User: The target is a DNA-binding helix-turn-helix domain-containing protein from Aliarcobacter. Its site is mostly helical, formed by stretches near both ends of the sequence, and the binder is an antibody Fv.

Target sequence: MSRNESNLIFITLYQKYNKMMLSKKEVANELGISLRTLNRRMEEKAALPSYTKNGGIFLFPLESVSKYISALGKL

Starting Fv: VH: EVKLEESGGGLVQPGGSMKLSCATSGFEFTVSWVDWVRQSPEKGLEWVAEINNIYMSRATYYAESVKGRFTISRDDSKRRVYLQMNTLRAEDTGIYYCTGLNIKTAAFYYWGQGTLVTVSA VL: DVVMTQTPLSLPVSLGNQASISCRSSQSVLSIIGITLLHWYLQKPGQSPKLLIYKASNRASGVPDRFSGSGSGTDFTLKISRVEAEDLGVYFCSQDLHDKGTFGSGTKLEIK

Backbone model:
């Protein structure tokens, strides 16, 4: 995993959202997929950025999203 | 105004130790990463080490030439970064700069004024 | 490591003339999110390096518009459209996309 790709993606996401946790909708937007597709992948336990769930609310740390996107470039 | 100020350089014998400090102000230190870069006539500008922010697990990275001898660390409450240098060699001689990211502009670094490290018998 | 090759190593130029400095990387410096991590610095005598151009073509704050950067992939150029006396010093290109940041060996700009 390229650390400089992860760093670039982290700071780019921080500039865009100004927060450390992204919603499902925001993650779907950054992955270029629909919310419906994201929900299906979560149900199928597909590889995704790590997240926490609190009462039906899903939150994705910027670190998790940045590392996930960085890893896609290596595949 | 972004400021980075290095200190702690000087003369040291081969095999000795030295700790550099970088005082930072004027940028969002808690979300930035900080690097040490050194400059010598023989090797020019050479990246040395990096420490990431707490949200990226304060991950540390080192140039192969300094692995196992140098340790980078940060104190977020004081907005400072440190470079502990052990088992120093003549080839570690140079001007050491700390570099910081301005979060507002993303993707470019500020430089301190540098601190001179001389490793000589 | 990604090798950054600058040409020329020394560039004498008359005041008011154009200067052009080339930087070639041994690997592409384009990120997977479409950002080129190629930067230019000026180091004046007795000073630390200062950022001139970031992401190949963006001027840093306070940098005059006579400085411009261009290029893509592995080939990049810094141009100074009308050289002034305060432009003297050593120009470095750098990349910080790959495993570790690397720098060119520098181009010394000298006034004839």
């Amino acid at each position: 995993m390229s650390r400089n790709e992860s760093n670039l993606i982290f700071i780019t996401l921080y500039q865009k959202y100004n927060k450390m946790m992204l919603s499902k909708k925001e993650v779907a937007n950054e992955l270029g997929i629909s919310l419906r597709t994201l929900n299906r992948r979560m149900e199928e336990k597909a590889a995704l950025p790590s997240y926490t769930k609190n009462g039906g609310i899903f939150l994705f740390p910027l670190e998790s999203v940045s590392k996930y996107i960085s890893a896609l470039g290596k595949l | 105004e972004v400021k980075l100020e290095e200190s702690g350089g000087g003369l040291v014998q081969p095999g000795g130790s030295m700790k550099l400090s970088c005082a930072t102000s004027g940028f969002e230190f808690t979300v930035s990463w900080v690097d040490w870069v050194r400059q010598s006539p023989e090797k020019g500008l050479e990246w040395v080490a990096e420490i990431n922010n707490i949200y990226m697990s304060r991950a540390t990275y080192y140039a192969e030439s300094v692995k196992g001898r140098f340790t980078i660390s940060r104190d977020d409450s004081k907005r400072r970064v440190y470079l502990q240098m052990n088992t120093l060699r003549a080839e570690d001689t140079g001007i050491y700069y700390c570099t910081g990211l301005n979060i507002k502009t993303a993707a470019f670094y500020y430089w301190g004024q540098g601190t001179l490290v001389t490793v000589s018998a | 490591d990604v090798v950054m090759t600058q040409t020329p190593l020394s560039l004498p130029v008359s005041l008011g003339n154009q200067a052009s400095i080339s930087c070639r990387s041994s690997q592409s410096v384009l990120s997977i999110i479409g950002i080129t991590l190629l930067h230019w610095y000026l180091q004046k005598p007795g000073q630390s390096p200062k950022l001139l151009i970031y992401k190949a073509s963006n001027r840093a704050s306070g940098v005059p518009d006579r400085f411009s950067g261009s290029g893509s992939g592995t080939d990049f150029t810094l141009k100074i459209s009308r050289v002034e006396a305060e432009d003297l010093g050593v120009y470095f290109c750098s990349q910080d996309l790959h495993d570790k940041g690397t720098f060119g060996s520098g181009t010394k700009l000298e006034i004839k």

How do they meet?

Reply: All structures and outcomes here are computed predictions, with no binding measurements behind them. Numbering is sequential along each chain. Binder residues carry HC (heavy chain) or LC (light chain), and unprefixed residues are the target's. The HC meets Arg3, Asn7, Phe10, Ile11, Tyr14 and their neighbors, while the LC covers a strip including Asn4, Glu5, Leu8, Ile9 and Ile69.

User: What happens with LC I32D + LC I35T + LC L97F?

Reply: This variant is computed to be strongly unfavorable. In the parent, the best design so far, LC Ile32 rests against Glu5, Ile9, Ile69, Ser70 and Gly73, LC Ile35 against Leu8, and LC Leu97 against Glu5. The variant cannot be placed reliably, so its contacts are unknown. Aspartate and threonine plausibly suit this partly nonpolar surface less well than isoleucine.

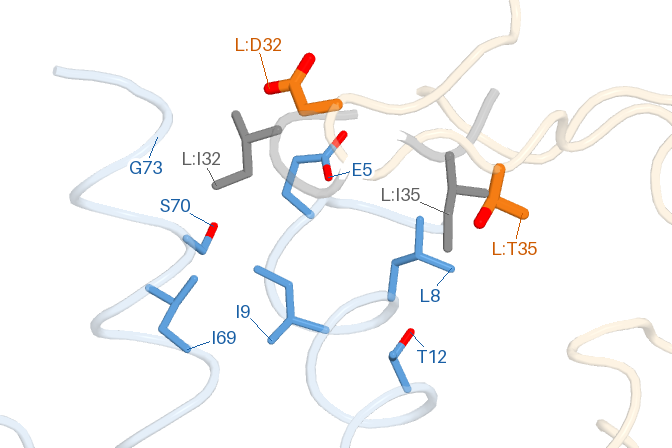
LC I32D + LC I35T are shown with target Glu5, Leu8, Ile9 and Ile69, with old side chains gray, new ones orange and target residues blue. Throughout, dashed lines are the polar contacts of just the one model drawn; only those that persist from model to model count as bonds in the text.

User: And HC V31L + LC I32M + LC L97W?

Reply: It comes out far behind in the prediction. The parent's HC Val31 lies against Tyr14 and Met20, and both LC positions meet Glu5, but again no dependable complex emerges. All the replacements are hydrophobic, which suggests that size and shape matter too.

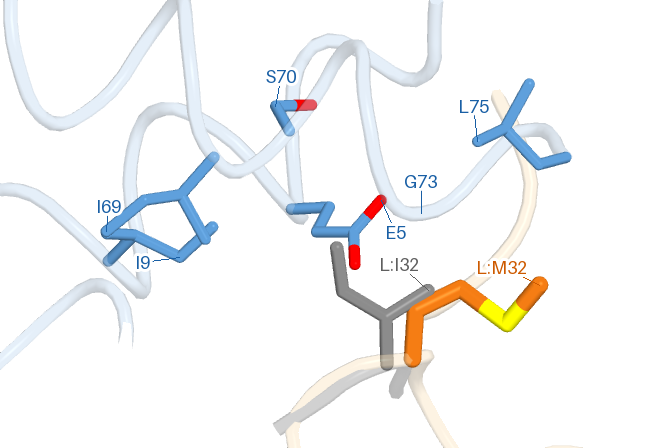
LC I32M appears with target Glu5, Ile9, Ile69, Ser70, Gly73 and Leu75.

User: What about HC Y55R + HC S57W + LC I32F?

Reply: These changes are predicted to impair binding severely. HC Arg55 keeps the tyrosine's contacts with Phe10 and Met20 and adds a salt bridge to Glu63. HC Trp57 loses the serine's hydrogen bond to Glu63 and only grazes Lys67. LC Phe32 covers the same patch as isoleucine but loses the backbone hydrogen bond to Glu5, while LC Ile33 leaves Thr12. The bulky rings may displace their loops.

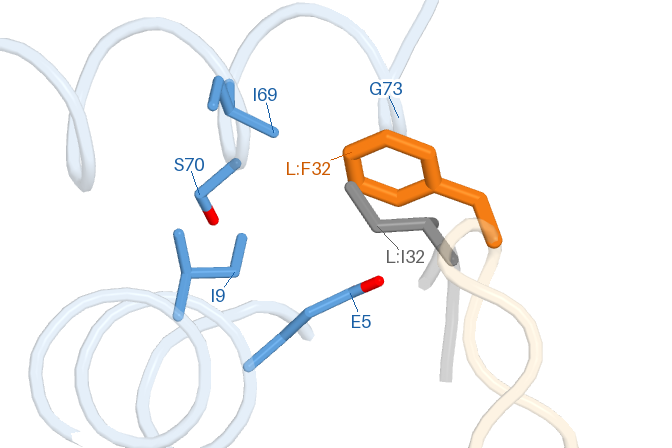
LC I32F is drawn beside target Glu5, Ile9, Ile69, Ser70 and Gly73.

User: How does HC M56F + HC I103V + LC L37Q fare?

Reply: It comes out ahead in the prediction and becomes the parent. HC Phe56 retains methionine's contacts with Ser6, Phe10 and Glu63 and also reaches Lys67. HC Val103 still meets Ile11, Tyr14 and Gln15, and LC Gln37 still meets Leu8. HC Trp47 loses contact with Arg3, and HC Ser57 its bond to Glu63. A ring may fit well between Phe10 and the lysine's hydrocarbon stem, though its effect is not isolated.

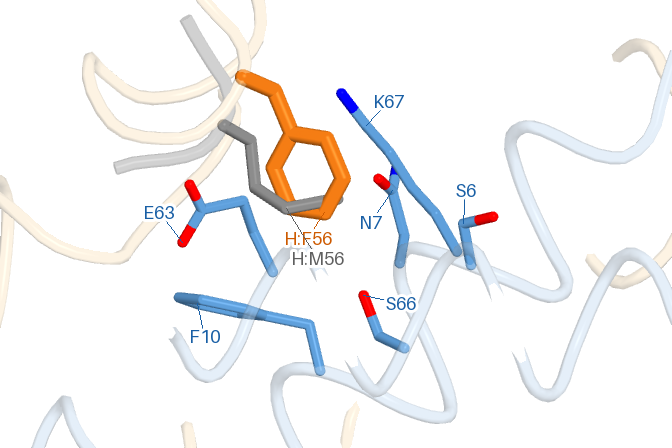
HC M56F is shown among target Ser6, Phe10, Glu63 and Lys67.

User: And HC S32T + LC D96S + LC G101I?

Reply: This set is predicted to improve binding and is carried forward. LC Ser96 makes a backbone hydrogen bond to Asn4, which the parent's aspartate only brushes. HC Thr32 gains a light touch on Ile11, and LC Ile101 on Arg3 and Asn4. HC Trp47 and HC Glu50 settle against Arg3, although HC Tyr55 leaves Phe10, HC Phe56 leaves Ser6, and HC Val103 trades its bond to Gln15 for packing. A closer fit around the target's N-terminus may explain the gain.

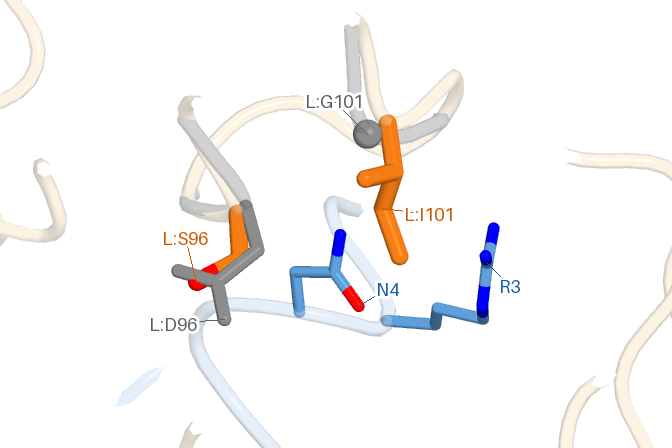
LC D96S + LC G101I appear with target Arg3 and Asn4.

User: What does HC Y109D + LC N58E + LC K100P do?

Reply: It is predicted to be tolerated, without benefit, so the parent stays. None of these positions holds a steady target contact before or after. Elsewhere, hydrogen bonds to Tyr14 and Gln15 appear while one to Ser2 disappears.

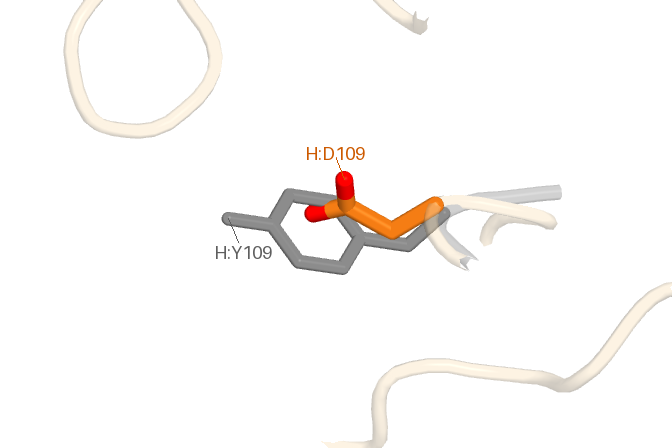
HC Y109D is shown, with no target residue near enough to draw.

User: And HC T30G + HC R58Y + LC K100P?

Reply: The variant comes out about level in the prediction and is not kept. Old and new residues alike lack lasting target contacts. LC Asp99 exchanges its hydrogen bond to Ser2 for a salt bridge with Arg3, perhaps an even trade.

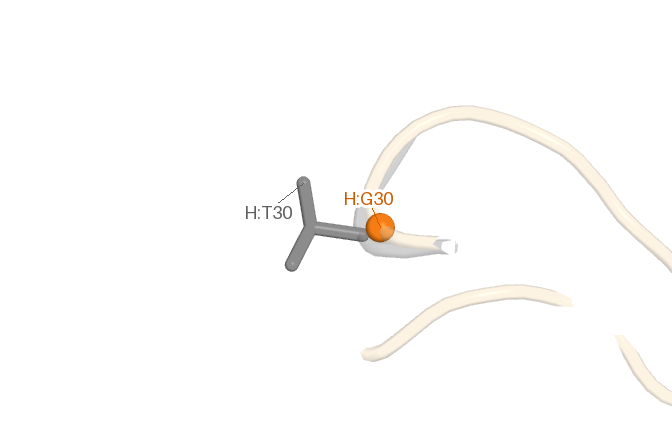
HC T30G appears without any target residue in drawing range.

User: What of HC I54K + HC R58Y + LC K100P?

Reply: This is computed to be neutral, leaving the parent in place. These positions do not engage the target in either form, so moving a positive charge along the HC loop seems to matter little. LC Asp99 again gives up Ser2 and forms the Arg3 salt bridge.

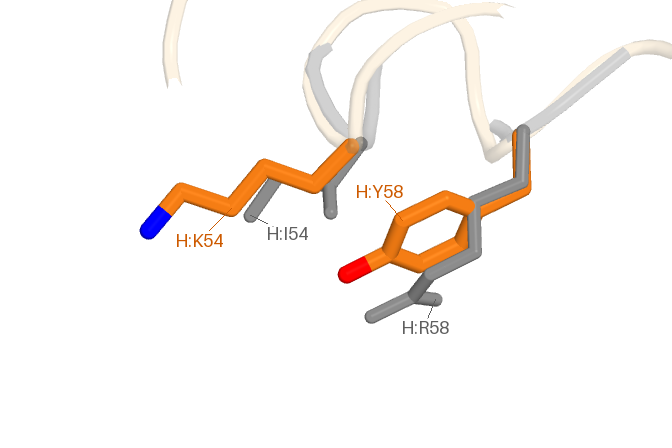
HC I54K + HC R58Y are drawn, with no target residue close by.

User: How about HC L101F + LC S31L + LC I33N?

Reply: The combination is predicted to be highly damaging. LC Leu31 lies against Glu5, Leu8 and Ile9, where serine made only glancing contact. However, LC Asn33 merely skims Thr12, whereas isoleucine covered Leu8, Ile9 and Thr12. HC position 101 stays out of steady contact, and HC Glu50 loses its hydrogen bond to Asn7. A polar amide is probably a poor cover for the Leu8 and Ile9 patch.

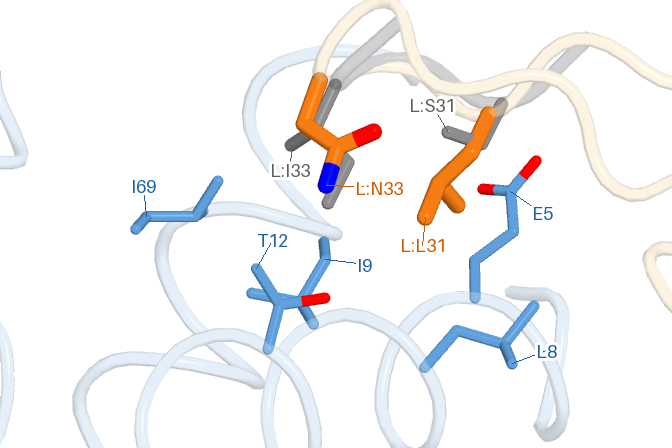
LC S31L + LC I33N are shown with target Glu5, Leu8, Ile9 and Thr12.

User: And HC L101P + HC Y109D + LC Q37M?

Reply: Predicted binding is essentially unchanged, and the parent stays. HC Pro101 newly grazes Ile11, and HC Asp109 remains clear of the target. LC Met37 meets Leu8 as glutamine and leucine do, suggesting a permissive position.

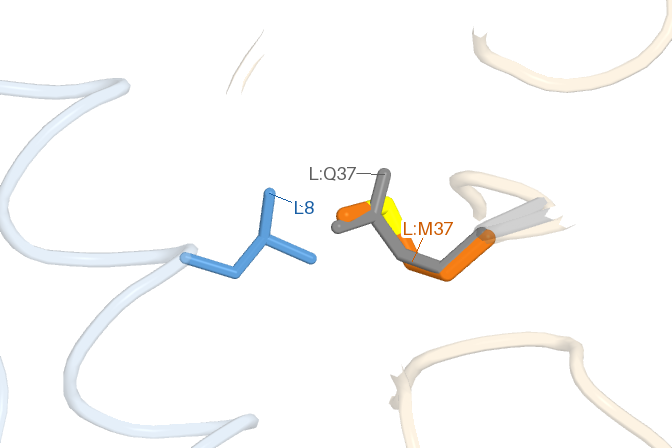
LC Q37M is drawn next to target Leu8.

User: What follows from HC F56L + LC I33V + LC S96N?

Reply: It comes out behind in the prediction. HC Leu56 keeps Phe10 but loses Glu63 and Lys67, and LC Val33 keeps Ile9 but loses Leu8 and Thr12. LC Asn96 lacks serine's backbone bond to Asn4. The smaller hydrophobic residues appear unable to span their patches.

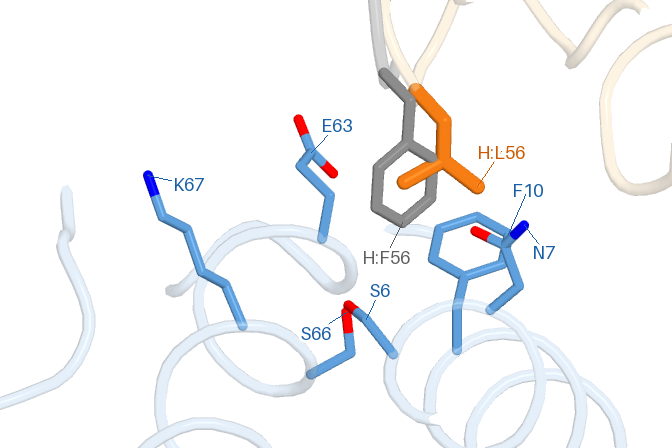
HC F56L appears among target Ser6, Phe10, Glu63 and Lys67.

User: And HC R58Y + HC L101V + HC Y109D?

Reply: This variant is computed to be favorable and becomes the parent. None of the changed residues steadily touches the target before or after, so direct contacts do not explain it. The effect may be indirect: HC Glu28 gains packing and a hydrogen bond with Tyr14, and HC Val31 reaches Met20, while some packing at Glu63 and Gln15 is lost. HC R58Y and HC Y109D each occur in neutral variants, but that does not isolate HC L101V.

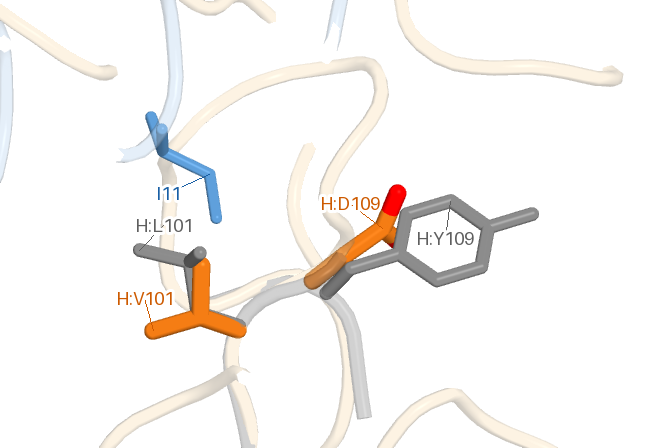
HC L101V + HC Y109D are shown with target Ile11.

User: What about HC E28D + HC W33V + LC D99E?

Reply: Together they are predicted to impair binding. The shorter HC Asp28 loses the hydrogen bond to Tyr14. HC Val33 hardly reaches Asn7, whereas tryptophan covered Asn7 and Ile11. LC Asp99 hydrogen bonds to Ser2 and the backbone of Arg3 and Asn4, but glutamate keeps only its own backbone bond to Arg3. Both acid swaps preserve charge, so their lost contacts probably reflect length.

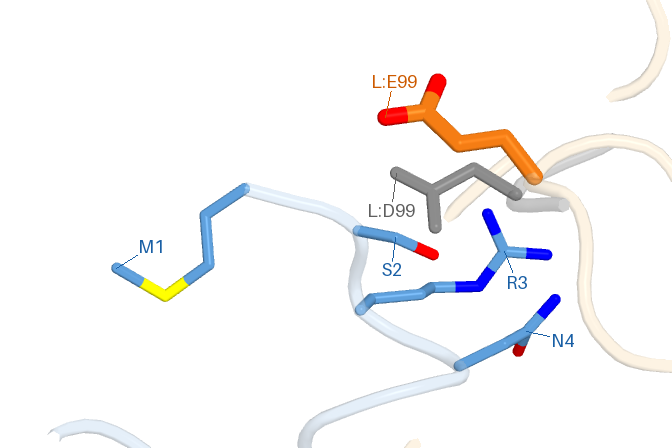
LC D99E is drawn with target Met1, Ser2, Arg3 and Asn4.

User: And HC Y55M + HC A106L + LC D99E?

Reply: The result is computed to be strongly unfavorable. HC Met55 keeps Phe10 and Met20 and adds Glu63, and HC Leu106 presses on Leu8 and Ile11, which alanine only brushed. LC Glu99 gains a salt bridge with Arg3 but again loses most of aspartate's network. HC Glu28 and HC Val103 both leave Tyr14, so the added bulk may shift the HC loops.

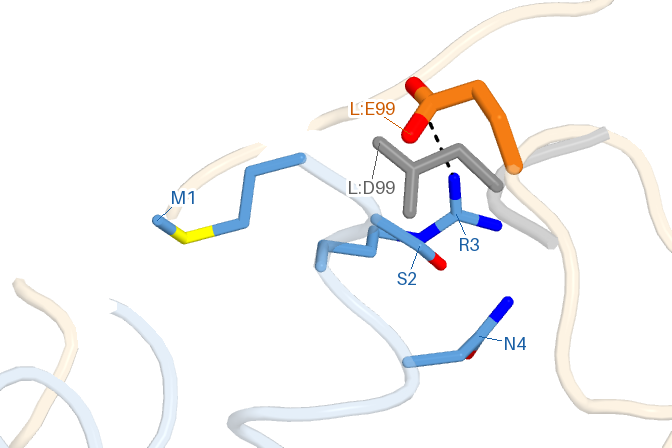
Target Met1, Ser2, Arg3 and Asn4 are shown alongside LC D99E.

User: How does HC E28R + HC K104E + LC I33A do?

Reply: It is predicted to be damaging. HC Arg28 stays against Tyr14 without the hydrogen bond, and HC Glu104 replaces a backbone bond to Gln15 with a side-chain one. LC Ala33 gives up Leu8, Ile9 and Thr12 for a faint touch on Glu5, and LC Ile32 loses Ile69. A methyl group is likely too small for this patch.

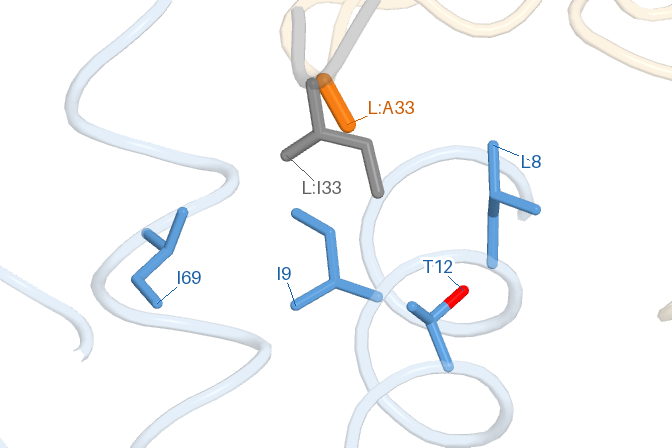
LC I33A appears with target Leu8, Ile9, Thr12 and Ile69.

User: What about HC E50A + LC S31T + LC I33E?

Reply: In the prediction, it falls behind the parent. HC Ala50 cannot make glutamate's salt bridge with Arg3 or hydrogen bond to Asn7, although HC Asp35 now pairs with Arg3. LC Thr31 remains as marginal as serine. LC Glu33 only skims Ile9 and Ile69, plausibly because burying a charge on isoleucine's nonpolar patch is costly.

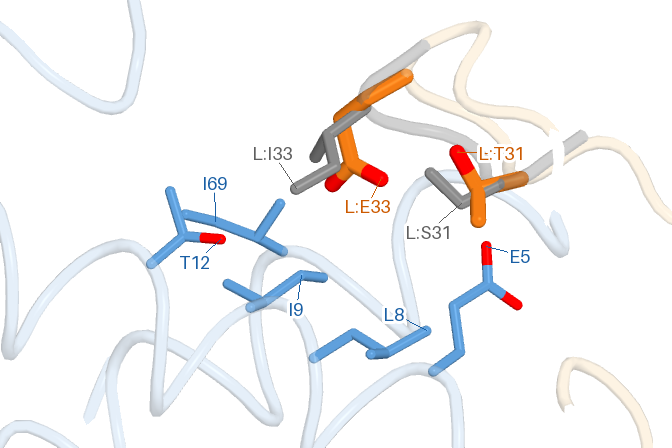
LC I33E + LC S31T are shown with target Glu5, Leu8, Ile9, Thr12 and Ile69.

User: And HC V103T + HC A106F + LC H98L?

Reply: These changes are computed to be unfavorable. HC Thr103 keeps Ile11 and Gln15 but loses Tyr14, whose ring may prefer valine's methyl to a hydroxyl. HC Phe106 lies against Asn7, Leu8 and Ile11, far more fully than alanine, and LC Leu98 keeps the backbone bond to Asn4. HC Lys104 loses its bond to Gln15 and LC Asp99 its bond to Asn4, possibly through crowding by the new ring.

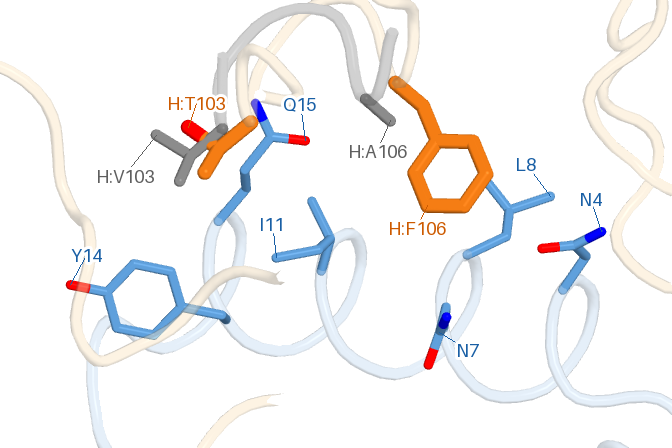
HC V103T + HC A106F are drawn with target Asn7, Leu8, Ile11, Tyr14 and Gln15.

User: What happens with HC N52S + HC Y55N + LC S96T?

Reply: It comes out far behind in the prediction. In the parent, HC Asn52 hydrogen bonds to Asn7, HC Tyr55 covers Phe10 and Met20, and LC Ser96 now only grazes Asn4. The shorter HC residues may forfeit those interactions, but the modelled complex is too uncertain to tell.

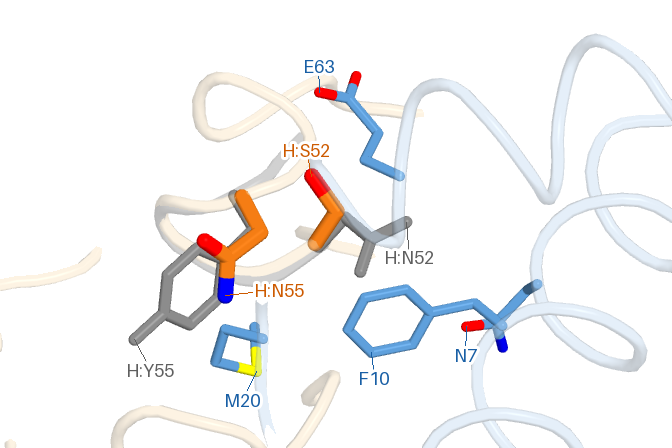
HC Y55N + HC N52S appear with target Asn7, Phe10, Met20 and Glu63.

User: Which design is best overall?

Reply: The one carrying HC S32T + HC M56F + HC R58Y + HC L101V + HC I103V + HC Y109D + LC L37Q + LC D96S + LC G101I. It comes out far ahead of the start in the prediction, with a confidently modelled interface.

Final Fv: VH: EVKLEESGGGLVQPGGSMKLSCATSGFEFTVTWVDWVRQSPEKGLEWVAEINNIYFSYATYYAESVKGRFTISRDDSKRRVYLQMNTLRAEDTGIYYCTGVNVKTAAFDYWGQGTLVTVSA VL: DVVMTQTPLSLPVSLGNQASISCRSSQSVLSIIGITQLHWYLQKPGQSPKLLIYKASNRASGVPDRFSGSGSGTDFTLKISRVEAEDLGVYFCSQSLHDKITFGSGTKLEIK

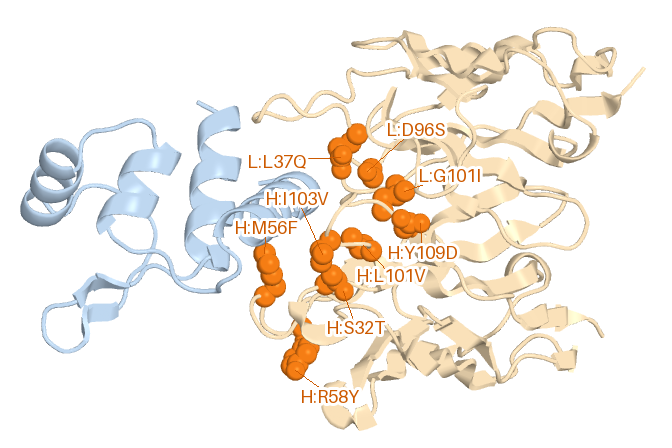
The final complex shows the target in pale blue and the binder in pale orange, with side chains that differ from the start as orange spheres.

User: What does this target want from a binder?

Reply: Because changes come in groups, preferences at single positions are inferences. The predictions favor isoleucine at LC positions 32 and 33, covering the patch around Leu8, Ile9 and Ile69. On the HC side they favor aromatics, with HC Trp33 over Asn7 and Ile11 and HC Tyr55 and HC Phe56 around Phe10, plus the compact HC Val31 and HC Val103 at Tyr14.

They also favor polar groups of suitable reach: LC Asp99 at the target's N-terminus, HC Glu50 at Arg3 and Asn7, HC Asn52 at Asn7 and HC Glu28 at Tyr14. LC position 37 and several positions outside the interface appear permissive.

The predictions disfavor variants that replace LC Ile32, shrink LC Ile33 or make it polar, lengthen LC Asp99, trim the contacting HC aromatics, or add bulk at HC Ala106, even when new contacts appear.